The target was a response regulator receiver domain-containing protein from Desulfovibrionaceae.

Target sequence: MKTGMMTILLVDDEKRLLENTQKLFEKMNIRVLLAQNSNEALSIITRDPIDVIFLDIKMPGNDGMKTLQHIKRIRPLTEVIIITGHASMEDAVEGLKLGAMDFLVKPLSMKDLLKKAEEAFEKVRRHSELLESVKKSENL

Starting minibinder sequence: MRKQLREVFDFLVNDYGFDDEMKEEGERKYNLLMNFVKSKSDSDDEDDEDDLGGYSADDVADPIKIIVEDIYNRIAASR

All structures and effects on binding described here were computed rather than measured.

The first mutant carried V60M, and its predicted binding was worse than that of the starting design. V60, on the binder's third helix, had only grazed target L130, and with methionine there the complex could not be modeled reliably. The longer side chain may have lacked room, though so slight a contact explained little. The starting design remained the parent sequence, the best design so far and the basis for the next mutant.

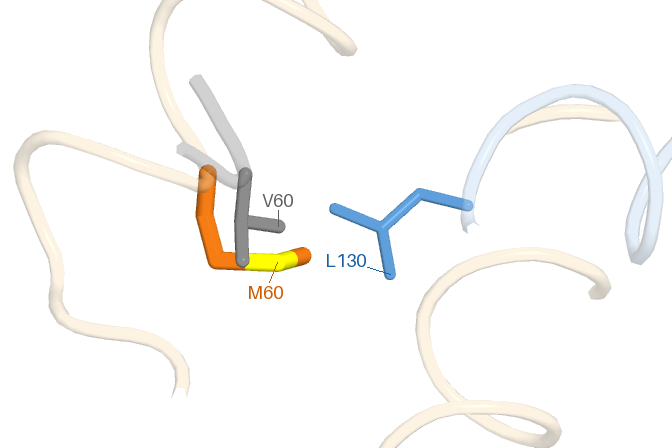
Binder mutation V60M beside target L130, with the old side chain in gray, the new one in orange and the target in blue. Dashes in these pictures mark polar contacts in a single prediction; the discussion ignores those that don't recur across predictions.

For the F36Y mutant, predicted affinity stayed about level with the parent sequence. F36, on the second helix, had rested against target E129, L130 and S133. Tyrosine kept the packing with L130 and S133 and formed a hydrogen bond to E129. That bond may only have repaid the cost of taking polar groups out of water, and phenylalanine was retained.

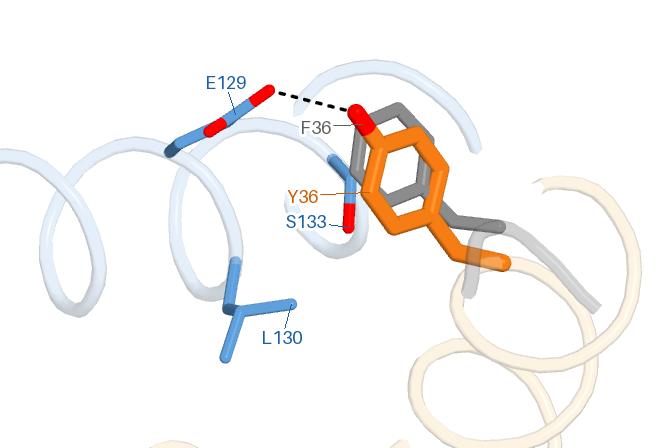
Binder mutation F36Y with target E129, L130 and S133.

Modeling suggested that P63N greatly loosened binding compared with the parent sequence. P63, on the third helix, had nestled against target H127, L130 and L131, whereas the mutant had no dependable placement. A polar amide was probably a poor partner for the two leucines, whose side chains offer no hydrogen bonds.

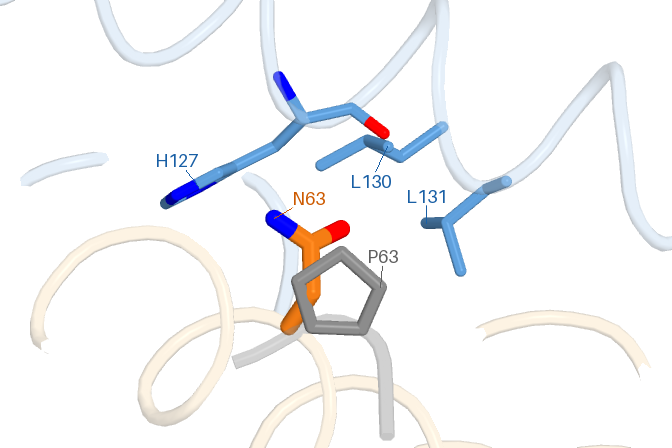
Binder mutation P63N with target H127, L130 and L131.

What L32M, D59G and I66V together did to predicted binding was reduce it sharply. In the parent sequence, L32 on the second helix touched target V134 and S137. On the third helix, D59 formed a salt bridge with target R126, and I66 met target P76, L77 and L131. No convincing complex emerged for the mutant, and with three sites altered at once, the loss could not be assigned to any one.

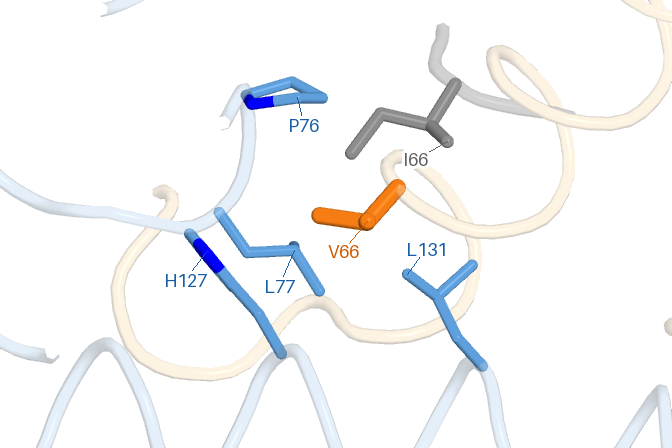
Binder mutation I66V, overlaid on the earlier design's pose, with target P76, L77, H127 and L131.

The predicted outcome for D59S, against the parent sequence, was a large loss. Aspartate had lain against target R126 and paired with its positive charge, while the serine mutant could not be placed with confidence. Serine is small and neutral, so losing the salt bridge was a plausible cause.

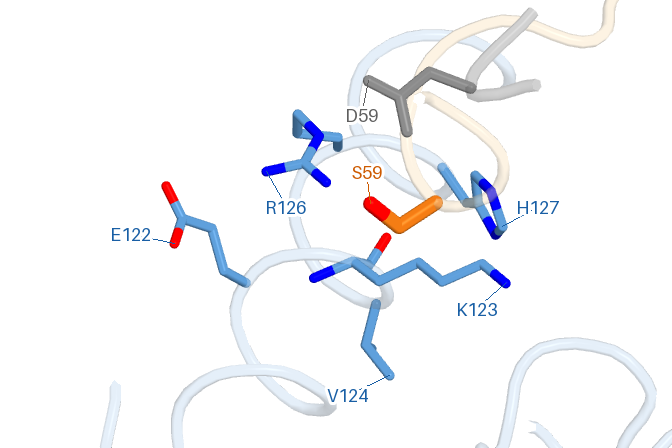
Binder mutation D59S, overlaid on the earlier design's pose, near target K123, R126 and H127.

Next came F36H, V60W and P63I in combination, and predicted binding worsened. All three original residues had bordered target L130, with F36 also reaching target E129 and S133, and P63 reaching H127 and L131. The mutant's position on the target was uncertain. A more polar ring and two bulkier side chains may have disturbed the fit around L130, but their separate effects were unknown.

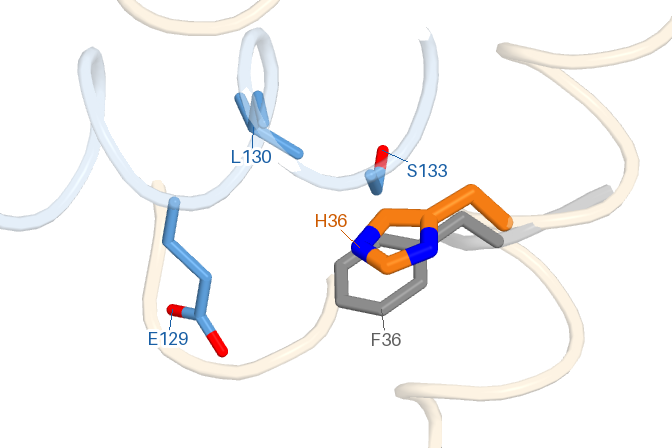
Binder mutation F36H, overlaid on the earlier design's pose, with target E129, L130 and S133.

For the L33F mutant, computed affinity fell far below that of the parent sequence. L33, on the second helix, had sat against target L130 and V134, neighbors on one face of a helix. Phenylalanine preserved the hydrophobic character yet gave no reliable complex, which suggested that this spot suited the shape of leucine better than a broad, rigid ring.

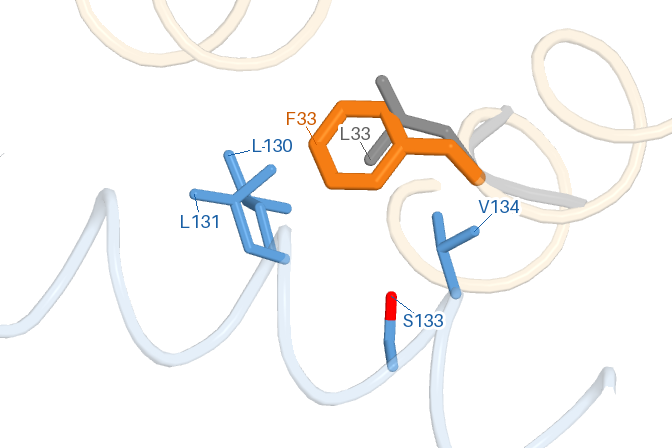
Binder mutation L33F, overlaid on the earlier design's pose, with target L130, L131, S133 and V134.

The calculations suggested that K29F loosened binding considerably. K29, also on the second helix, had done two jobs, lying against target V134 and forming a salt bridge with target E138. The mutant found no well-defined binding position. Phenylalanine could in principle replace the nonpolar part of lysine but not its charge, which may have accounted for the loss.

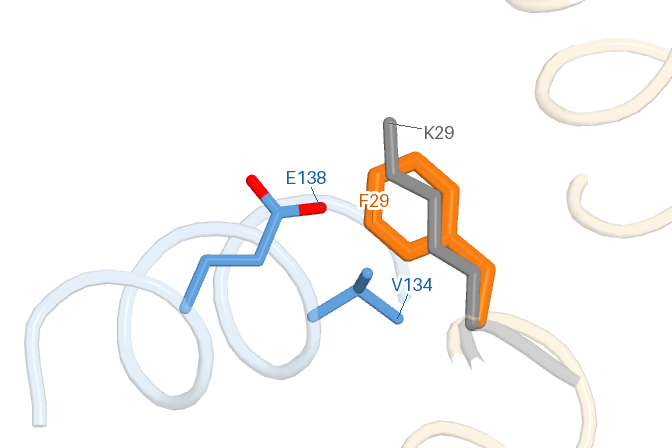
Binder mutation K29F, overlaid on the earlier design's pose, with target V134 and E138.

The effect of D59I on predicted binding was to reduce it. Isoleucine removed the charge that had paired with target R126, and the resulting complex was uncertain. The loss was smaller than with serine, perhaps because a larger nonpolar side chain could recover some packing, although no dependable contacts were available to confirm this.

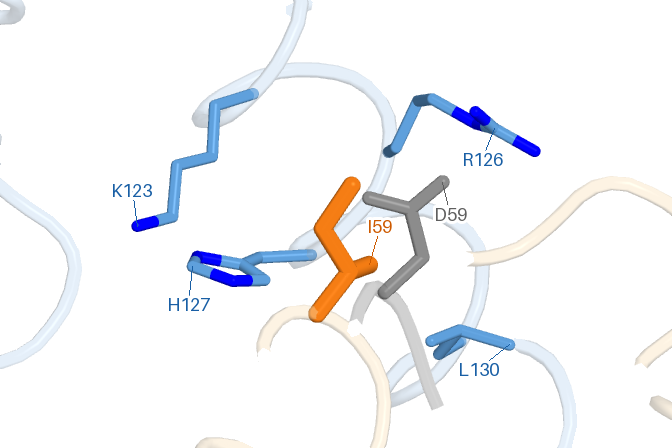
Binder mutation D59I with target K123, R126, H127 and L130.

With the parent sequence as the point of comparison, the computed outcome for D59E was a large loss. Glutamate kept the negative charge that aspartate had presented to target R126, adding only a methylene group, yet no trustworthy complex was obtained. Taken with the serine and isoleucine mutants, this implied that the position depended on the reach and geometry of aspartate, and that charge alone was not enough.

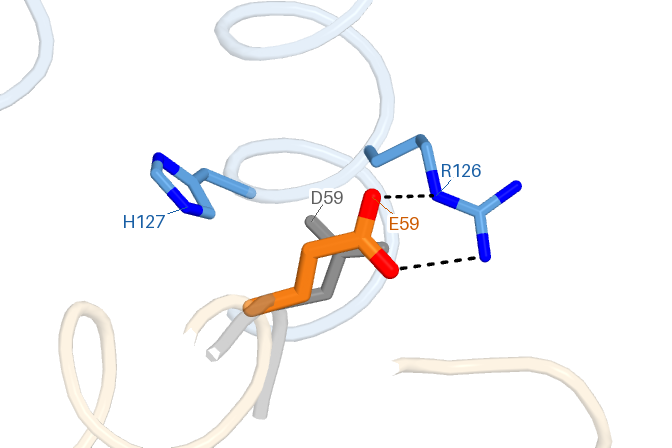
Binder mutation D59E with target R126 and H127.

The next mutant carried I67Y, and modeled binding worsened. I67, on the third helix, had made a hydrophobic contact with target L131. With tyrosine the binder could not be positioned reliably, possibly because the large ring fitted poorly where a compact, branched side chain had been. The starting design was still the parent sequence.

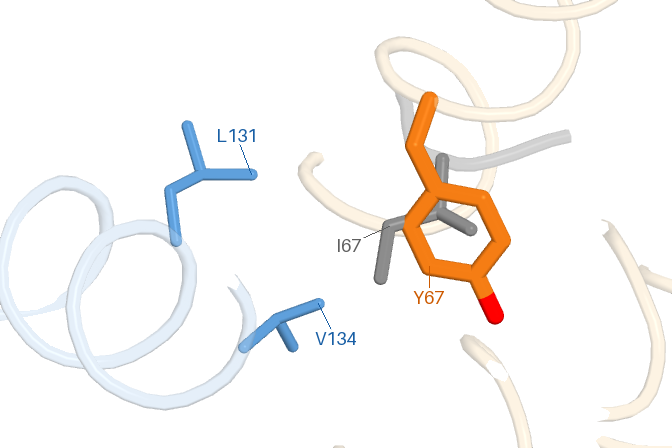
Binder mutation I67Y with target L131 and V134.

For the D62Y mutant, predicted affinity rose far above that of the parent sequence. D62, on the third helix, had leaned against target H127. Tyrosine kept that contact and added a hydrogen bond to the backbone of P76 in a target loop, although binder I66 lost its contact with target L77. The longer aromatic side chain probably helped by spanning the target's helix and loop. This mutant became the parent sequence.

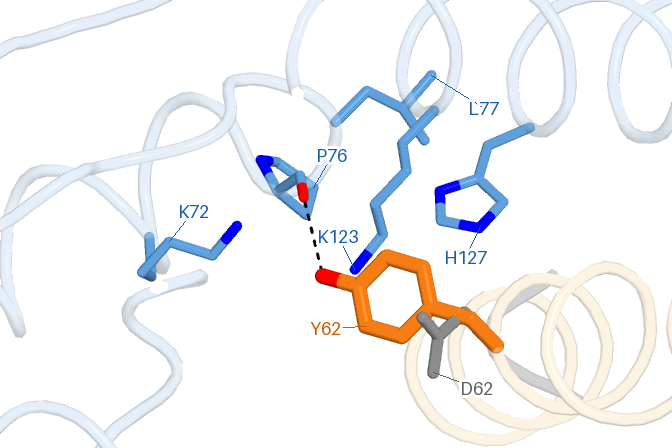
Binder mutation D62Y with target K72, P76, L77, K123 and H127.

The modeled complex suggested that P63V tightened binding relative to the new parent sequence. Valine touched the same target residues as proline, H127, L130 and L131, but its neighbors shifted. Binder D59 gained packing and a hydrogen bond with target H127 and lost its packing against R126, keeping the salt bridge. Binder I66 regained target L77, while I67 eased away from target L131. Unlike asparagine, valine kept the site nonpolar, and replacing proline may have let the helix settle more favorably. P63V was carried forward.

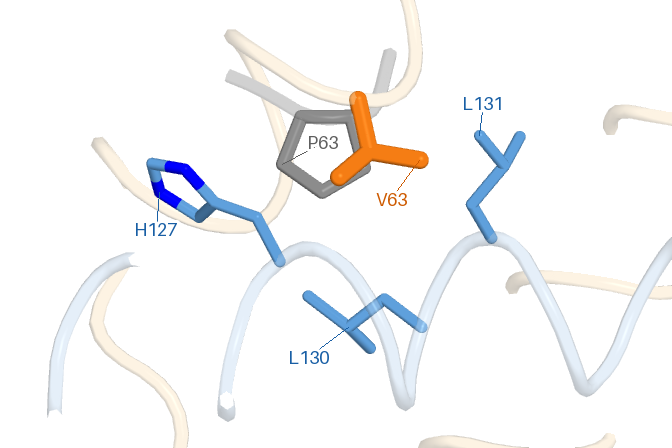
Binder mutation P63V with target H127, L130 and L131.

What N35D did to predicted binding was essentially nothing. Neither asparagine nor aspartate at this second-helix position made lasting contact with the target, so the added charge presumably had little to act on. The mutation was not kept.

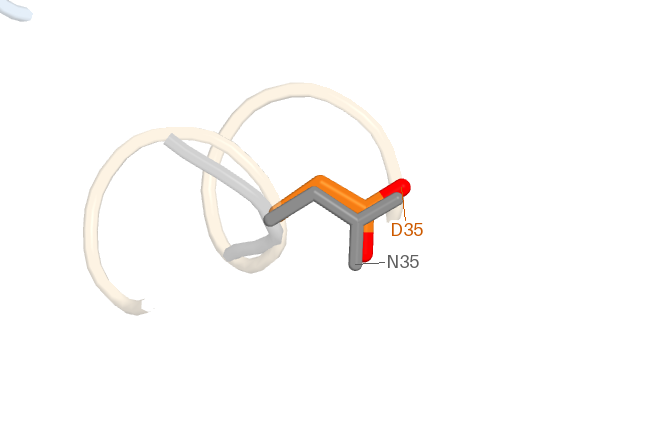
Binder mutation N35D, with no target residue close enough to be drawn.

The modeled outcome for K29R, D59H and I67F together was a large loss. In the parent sequence, K29 engaged target V134 and E138, D59 engaged target R126 and H127, and I67 only brushed target L131 and V134. The mutant yielded no credible complex. Earlier losses at position 59 made D59H a reasonable suspect, but this combination did not isolate it.

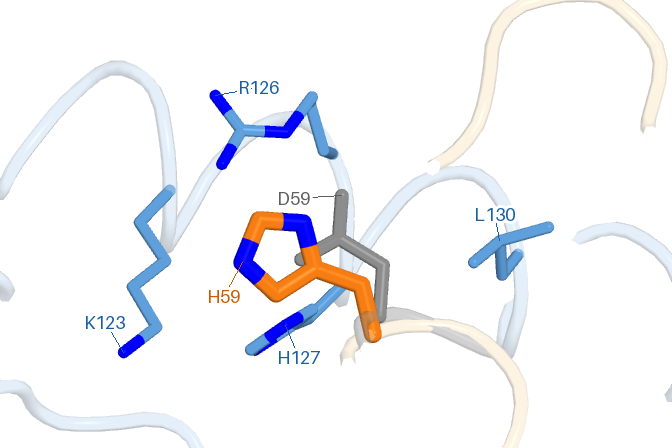
Binder mutation D59H, overlaid on the earlier design's pose, with target K123, R126, H127 and L130.

Next came F11E, D44E and S78A in combination, and predicted binding improved. These positions lay on the binder's first helix, in a loop and on the third helix, respectively. None touched the target consistently before or after mutation, so the contacts did not explain the gain, and no single mutation could be credited. All three entered the parent sequence.

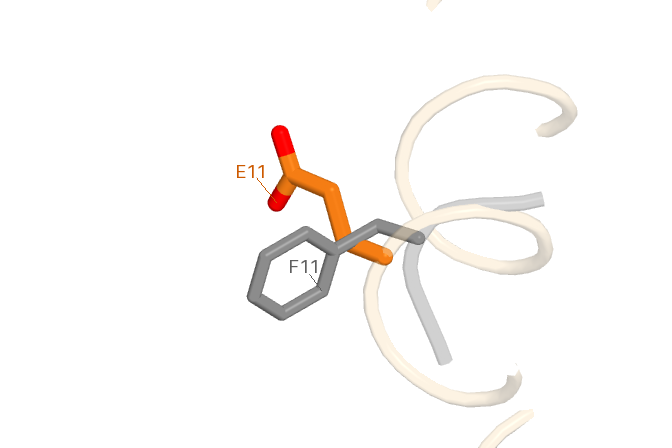
Binder mutation F11E, with no target residue near enough to be shown.

For the I67F mutant, predicted affinity fell steeply relative to the parent sequence. Isoleucine had only skimmed target L131 and V134, whereas phenylalanine pressed against both, and binder L32 gained contact with target E138. However, binder K29 lost its packing against target V134 and E138, and binder Y55 lost its packing against target R126. As with tyrosine here, the ring may have been too bulky, making its own contacts at the expense of others. The mutation was discarded.

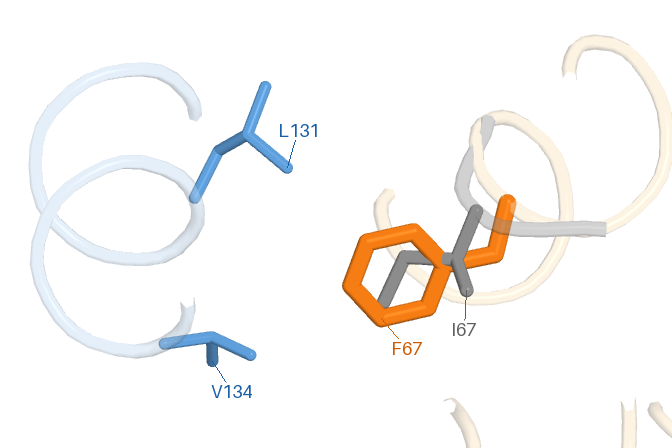
Binder mutation I67F with target L131 and V134.

The best design overall carried F11E, D44E, D62Y, P63V and S78A. It was predicted to bind far better than the starting design, and its interface was modeled with confidence.

Final sequence: MRKQLREVFDELVNDYGFDDEMKEEGERKYNLLMNFVKSKSDSEDEDDEDDLGGYSADDVAYVIKIIVEDIYNRIAAAR

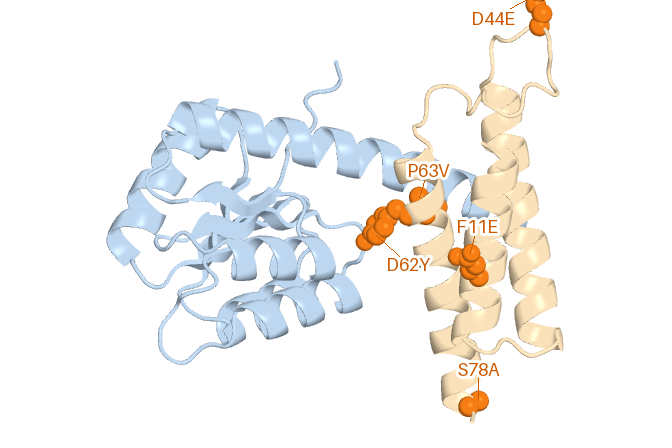
The whole final complex, with the target in pale blue, the binder in pale orange and the side chains that differ from the start as orange spheres.

The predictions favored a binder that covered the target's L130, L131 and V134 with closely fitting nonpolar side chains: leucines at binder positions 32 and 33, valine at 63 and isoleucine at 66, which also reached target P76 and L77. Position 36 accepted either phenylalanine or tyrosine. The largest single gain came from tyrosine at 62, which in the final model lay against target P76 and H127 and formed hydrogen bonds to target K72 and the P76 backbone.

Around this core, the favored designs kept complementary charges. Binder R28 and K29 paired with target E138 at one end, and D59 paired with target R126 at the other, where binder loop residue Y55 also touched target R126 and L130 and hydrogen bonded to E129. The predictions argued against replacing D59, even with glutamate, and against asparagine at 63, methionine at 60 and aromatic rings at 29, 33 or 67.